Shaping a nanobody against a Chitinophagaceae nuclease superfamily protein

The starting design is a 114-residue nanobody that sits against a largely helical face of its target, a PD-(D/E)XK nuclease superfamily protein from Chitinophagaceae, or possibly one domain of it. All structures and outcomes here are computed, and no experiment backs them.

Target sequence: MKKYSYSITVTADLRAAFEEGDINRIINELNAVIGSIPYDLWRADTEFIFHIITLLTFKNVGIDLSAEVHGSKGRADVIVKTKRFIYVLELKLDASAREALDQIFEKGYLQPYAGDERKKLAIGIGFSAEQRNIADHCVKEL

Starting nanobody: QVQLVETGGGLVQPGGSLRLSCTASGFTSDIVLWTWYRQAPGKQRELVAVIPSFIDISNYTDSVRGRFTISRDNTKNMVYLQMNSLKPEDTAVYYCNVLWNDSWGQGTQVTVSS

Co-folded model of the target and the binder:
Amino acid sequence: MKKYSYSITVTADLRAAFEEGDINRIINELNAVIGSIPYDLWRADTEFIFHIITLLTFKNVGIDLSAEVHGSKGRADVIVKTKRFIYVLELKLDASAREALDQIFEKGYLQPYAGDERKKLAIGIGFSAEQRNIADHCVKEL
Amino acid sequence: QVQLVETGGGLVQPGGSLRLSCTASGFTSDIVLWTWYRQAPGKQRELVAVIPSFIDISNYTDSVRGRFTISRDNTKNMVYLQMNSLKPEDTAVYYCNVLWNDSWGQGTQVTVSS
């Protein structure tokens, strides 16, 4: 029996969470994706696997949810736009969610959307490479 | 169930080259990440290279970086490993796999010896 299979159902749950503005559900679904990665693969190439899985996950979120994903060693910048919300997420491997959240504002990632009527949410997310999960997250509503 | 068939191994002198191929069949979901592993006698299987199906970026274990190149052909469900500048320490059985598959093919033997 396969331990876990990445599927459209997993990303559909994540899309629904974004559409509803349900931050805790977003975090839970991201944890489920990371936890599905075989431990030996994760340990062998943690930063690359983190990068690939975040790209795959958010690419599959992108339906009418516009998702821009820019990843590099141990980090990802994500913009998700739903009908009701504009999200800017900063995901960092082995860094605090506070550091990630602060970077969103230091880089001005939300400024292009200042004239948009949708609610804006900034989310900093810290992943633990050792625990293979989200260690913390910070949210700021604008 | 996914079936993985590795080919292209052989005996080669140090400094030589080989190209490995792997065909995946029998799967019911999209392949998202291709992997190559190798296992030398008396050692644990170790990751060699990875490439996603959906983006042209790849990564390698340090001992093969710059010498090995992973590539894939999504229309044929195939992954390849071009191995250049082979060294005796590259001697192993080479296995391909895909993310979330927990079964293995028979592998293909690579032997680098003078």

Numbering runs sequentially along each chain, without an antibody scheme. The binder's CDR2 covers a hydrophobic patch: Val50, Pro52 and Ile57 meet target Phe48, while Phe54 lies against target Ile52, Leu55 and Leu56. Binder Asn59 hydrogen-bonds to target Asp45. In CDR3, Trp100 rests against target Tyr6 and hydrogen-bonds to Ser36. Each mutant is built from the best design so far and compared with it.

What happens when F54L puts leucine in CDR2? The replacement is computed to be strongly unfavorable. The ring's contacts with target Ile52, Leu55 and Leu56 disappear, leucine only grazes Asn60, and the binder moves. Leucine is hydrophobic too, but probably lacks the breadth to cover this patch.

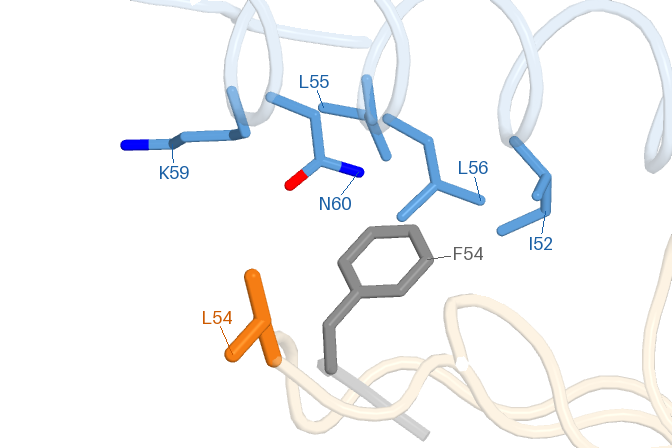
F54L near target Ile52, Leu55, Leu56 and Asn60, with the old side chain gray, the new one orange and target residues blue. These views use one predicted model apiece and draw its polar contacts as dashes; the discussion ignores those that don't recur across predictions.

How does F54W fare alongside S58R, also in CDR2? The pair is computed to be unfavorable. Tryptophan keeps the old ring's partners and adds target Lys59, while arginine, like serine, only brushes Phe48. The binder settles differently, gaining some packing but losing the hydrogen bond from its Asn59 to target Asp45. Either replacement could be responsible.

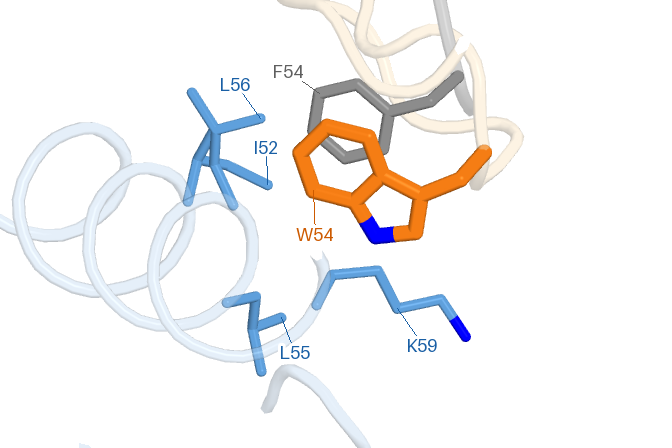
F54W beside target Ile52, Leu55, Leu56 and Lys59.

What about T35Y in CDR1 with S58G? This mutant is computed to be highly unfavorable. Tyrosine presses against target Leu41, which threonine hardly reached, and glycine gives up the faint touch on Phe48. Meanwhile binder Phe54 loses target Ile52, and Ile57 loses Phe48 and Ile52. Added bulk or a looser backbone may be unsettling CDR2.

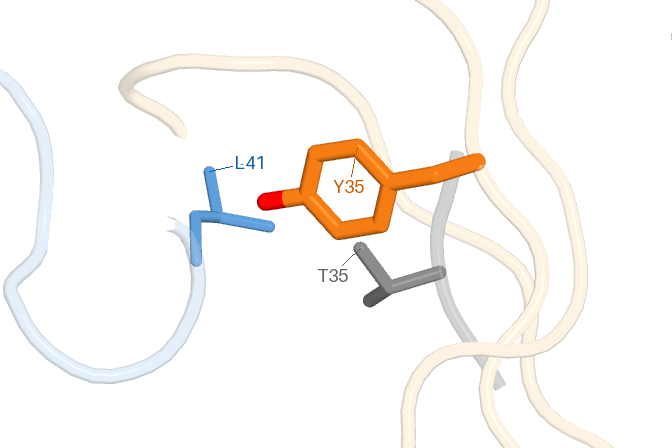
T35Y beside target Leu41.

Does D102S in CDR3 make a difference? It is computed to be favorable and is carried forward. Aspartate only skims target Met1 and Lys2, and serine makes no lasting contact, so the contacts do not explain the gain.

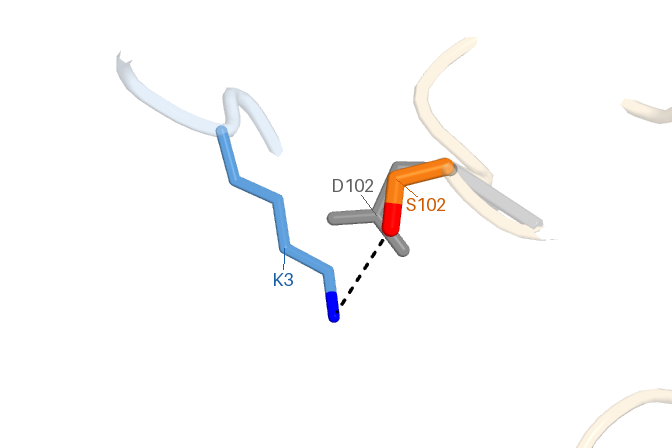
D102S near target Lys3, with the old binder laid onto the new pose.

How do I31V in CDR1 and I55W in CDR2 turn out? Together they are computed to be very unfavorable, and the binder cannot be placed reliably. Beforehand, Ile31 lies against target Lys59 and Asn60, with a backbone hydrogen bond to the latter, and Ile55 meets target Val69. Valine may cover too little, or tryptophan may demand too much room.

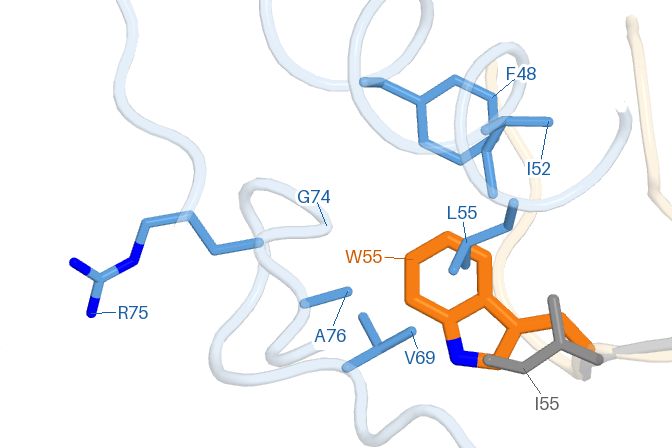
I55W laid onto the earlier design's pose, near target Phe48, Ile52, Leu55 and Val69.

What if S58R is paired with S102A? The result is computed to be unfavorable. Position 58 still just grazes target Phe48, and position 102 stays clear of the target. The contacts offer no explanation, though both mutants carrying Arg58 have lost ground.

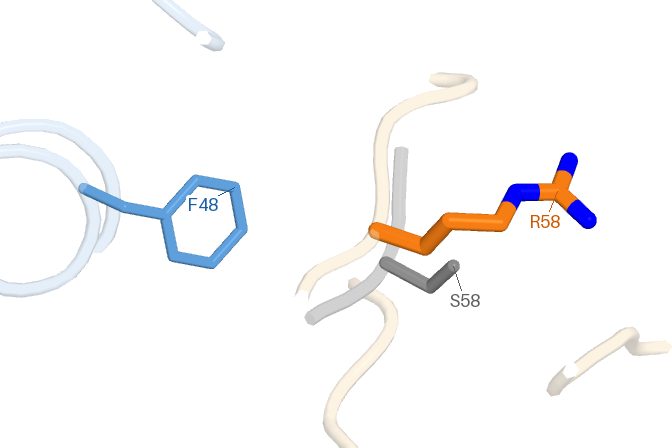
S58R near target Phe48.

Where do I55R and W100S lead? They are computed to be strongly unfavorable, leaving no trustworthy model of the complex. Arginine puts a charge where isoleucine met target Val69. Serine removes a large ring that lay against target Ser5, Tyr6, Val33 and Leu56, at a position that also hydrogen-bonded to Ser36. Either loss of hydrophobic surface could be costly.

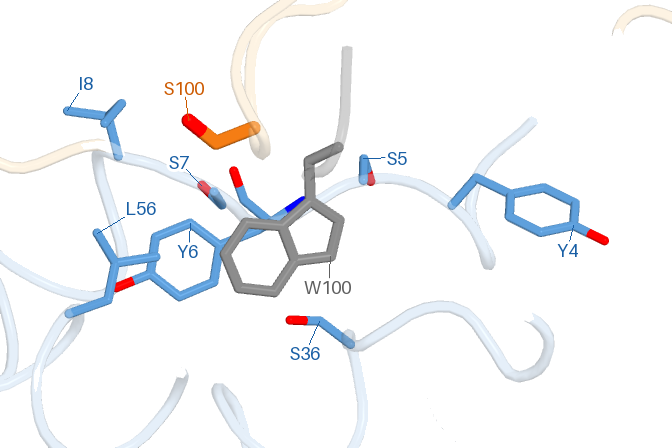
W100S near target Ser5, Tyr6, Ser36 and Leu56.

What does V32L do in CDR1? This lone replacement is computed to be highly unfavorable. Valine only lightly touches target Leu56 in the best design so far; leucine makes fuller contact, but the binder changes position. The longer side chain probably nudges it out of a better fit.

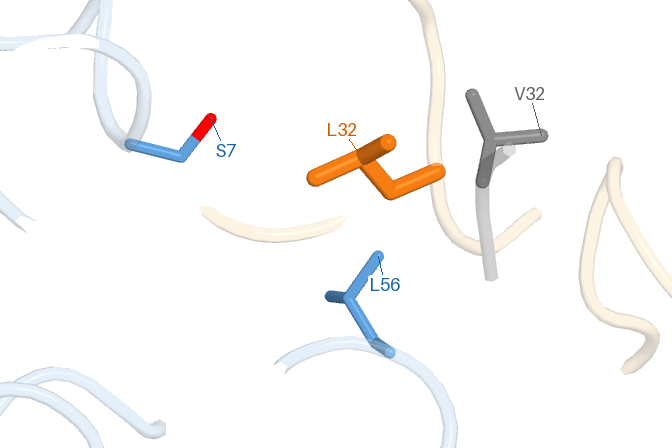
V32L near target Ser7 and Leu56.

How does the target receive L33K in CDR1 with F54Y? The combination is computed to be very unfavorable, and its binding position is uncertain. Leu33 had nestled against target Leu41 and Ile52, and Phe54 against Leu55, Leu56 and Lys59. Both replacements bring polar groups to largely nonpolar surfaces, where shedding water is likely to go unrewarded.

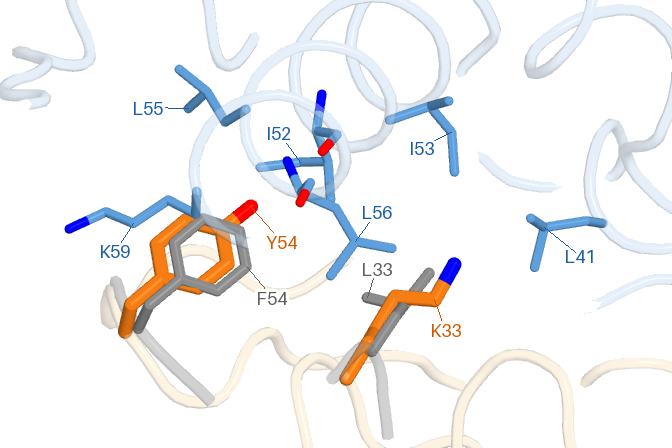
F54Y and L33K laid onto the earlier design's pose, near target Leu41, Ile52, Leu55 and Leu56.

What comes of D30G and I31W, neighbors in CDR1? The pair is computed to be favorable, and both join Ser102 in the best design so far. Aspartate had no stable contact, while glycine lightly touches target Asn60. Tryptophan keeps isoleucine's contacts with Lys59 and Asn60, including the backbone hydrogen bond. Its broad ring may cover them better, or glycine may ease the loop's turn.

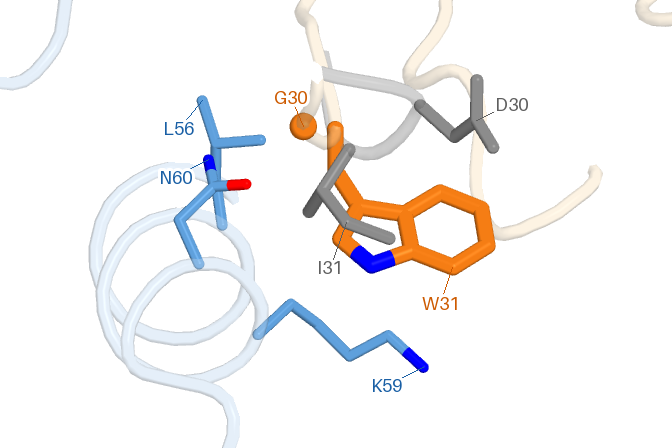
I31W and D30G near target Leu56, Lys59 and Asn60.

And L33D with S102A? This mutant is computed to be strongly unfavorable, with no dependable placement on the target. Ser102 only grazed target Met1, whereas Leu33 rested against Leu41. Burying an acid beside that leucine is the likelier problem, echoing the lysine mutant, although neither tests position 33 alone.

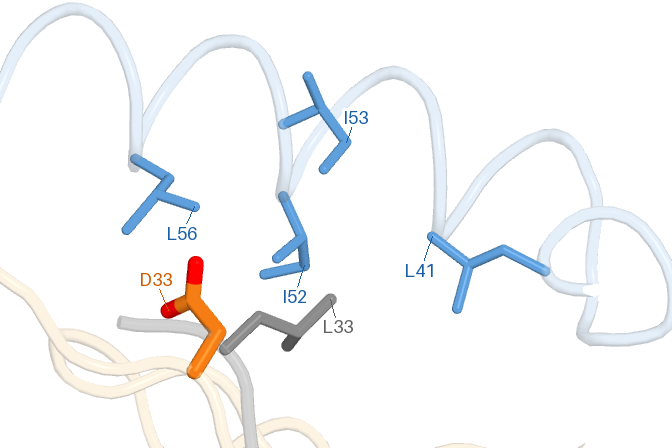
L33D laid onto the earlier design's pose, near target Leu41, Ile52, Ile53 and Leu56.

What follows from F54Q and W100Q? They are computed to be highly unfavorable. Gln54 merely skims target Leu56, losing Leu55 and Lys59. Gln100 still hydrogen-bonds to target Ser36, but loses the bond to its backbone and the contacts with Met1, Tyr6 and Val33. The binder repositions, and its Leu33 and Tyr37 leave target Leu41 and Asp40. Hydrogen bonding apparently cannot make up for the missing rings.

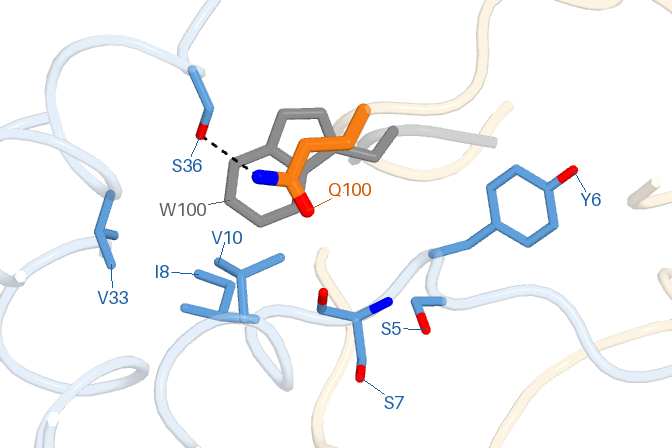
W100Q near target Tyr6, Val33 and Ser36.

How about S58A with S102D, which restores the original aspartate? This mutant is computed to be favorable, and both replacements are kept. Alanine brushes target Phe48 as serine did, and Asp102 gives up a faint touch on Met1. Elsewhere, binder Pro52 gains contact with target Phe48, and Ile57 with Ser72. Alanine may help seat CDR2, since serine earlier outdid aspartate at 102, but its effect is not isolated.

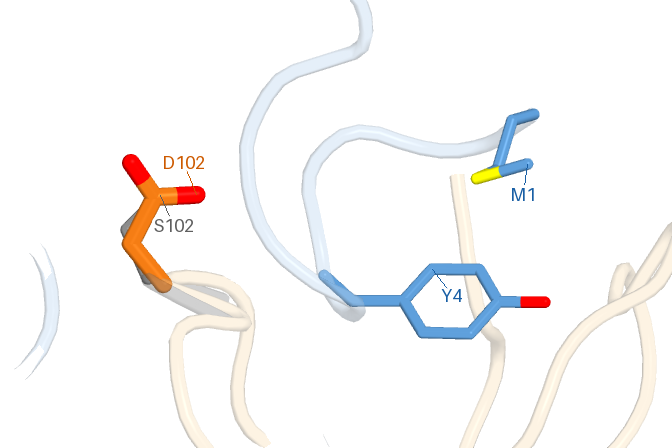
S102D near target Met1 and Tyr4.

What does G30S change? It is computed to be about neutral and is not adopted. Position 30 loses its light touch on target Asn60, while neighboring binder Ser29 gains a hydrogen bond to that residue. The two effects may offset each other, and glycine seems dispensable here.

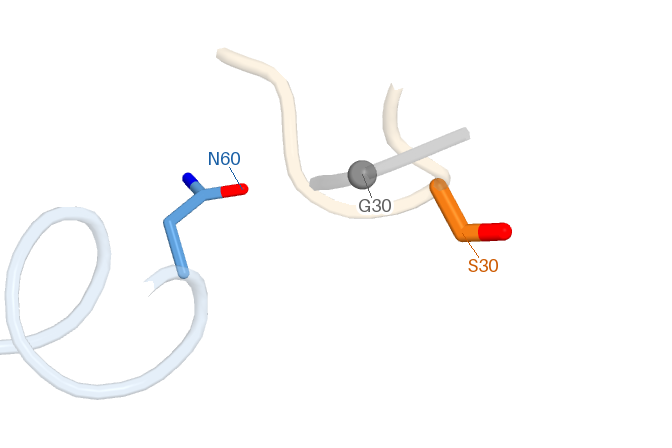
G30S near target Asn60.

What happens with W31G and N59K? The pair is computed to be very unfavorable. Gly31 keeps the backbone hydrogen bond to target Asn60 but loses the side-chain packing there and on target Lys59. In CDR2, the new lysine forms a salt bridge with target Asp45 and stays against Phe48, giving up Ala44 and the bond to Asp45's backbone. Binder Trp100 gains some packing but loses its bond to target Ser36's backbone, and binder Val50 and Ile57 also lose contacts. The salt bridge evidently cannot offset these losses.

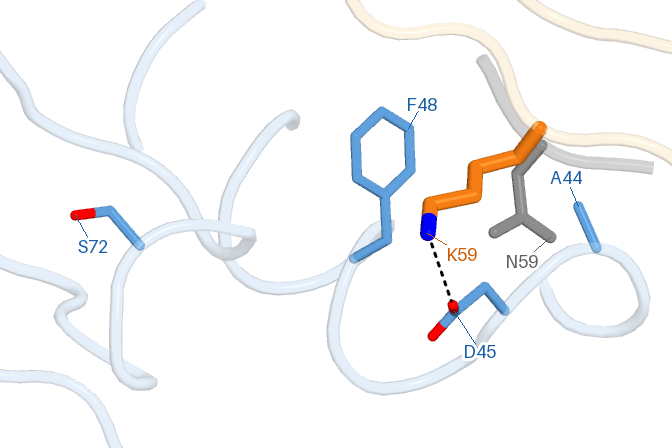
N59K near target Ala44, Asp45, Phe48 and Ser72.

The best design overall carries D30G, I31W and S58A, with position 102 back to aspartate. It is computed to be far more favorable than the start, and its interface is predicted with confidence.

Final nanobody: QVQLVETGGGLVQPGGSLRLSCTASGFTSGWVLWTWYRQAPGKQRELVAVIPSFIDIANYTDSVRGRFTISRDNTKNMVYLQMNSLKPEDTAVYYCNVLWNDSWGQGTQVTVSS

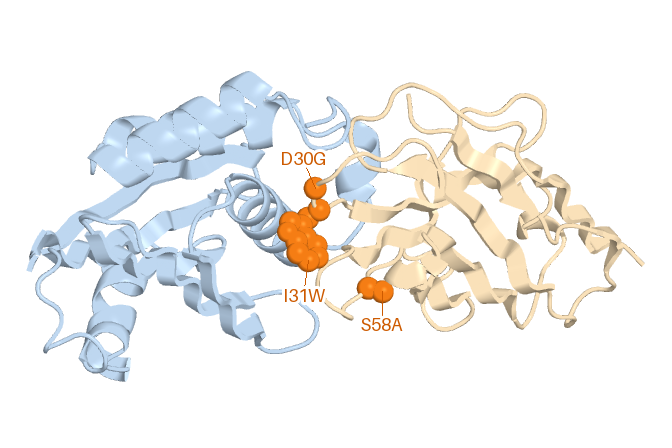
The final complex, with the target pale blue, the binder pale orange and side chains that differ from the start as orange spheres.

For this target, the predictions favor aromatic side chains at binder positions 54, 100 and 31: phenylalanine over target Leu55 and Leu56, tryptophan by Tyr6, Val33 and Ser36, and tryptophan against Lys59 and Asn60. They favor nonpolar support from binder Leu33 at target Leu41, Ile55 at Val69, and Val50, Pro52 and Ile57 around Phe48. Polar partners complete the modelled interface, with binder Asn59 bonding to the backbone of target Asp45 and framework Glu46 pairing with target Arg43. Small side chains suit positions 30 and 58, preferably alanine at 58.

The clearest changes to avoid are leucine at 54 or 32, each tested alone. Paired replacements also caution against charge at 33 or 55, bulk at 35, 55 or 58, and stripping the rings from 31 or 100. An added contact tends not to be favored when it disturbs the fit of the surrounding loops.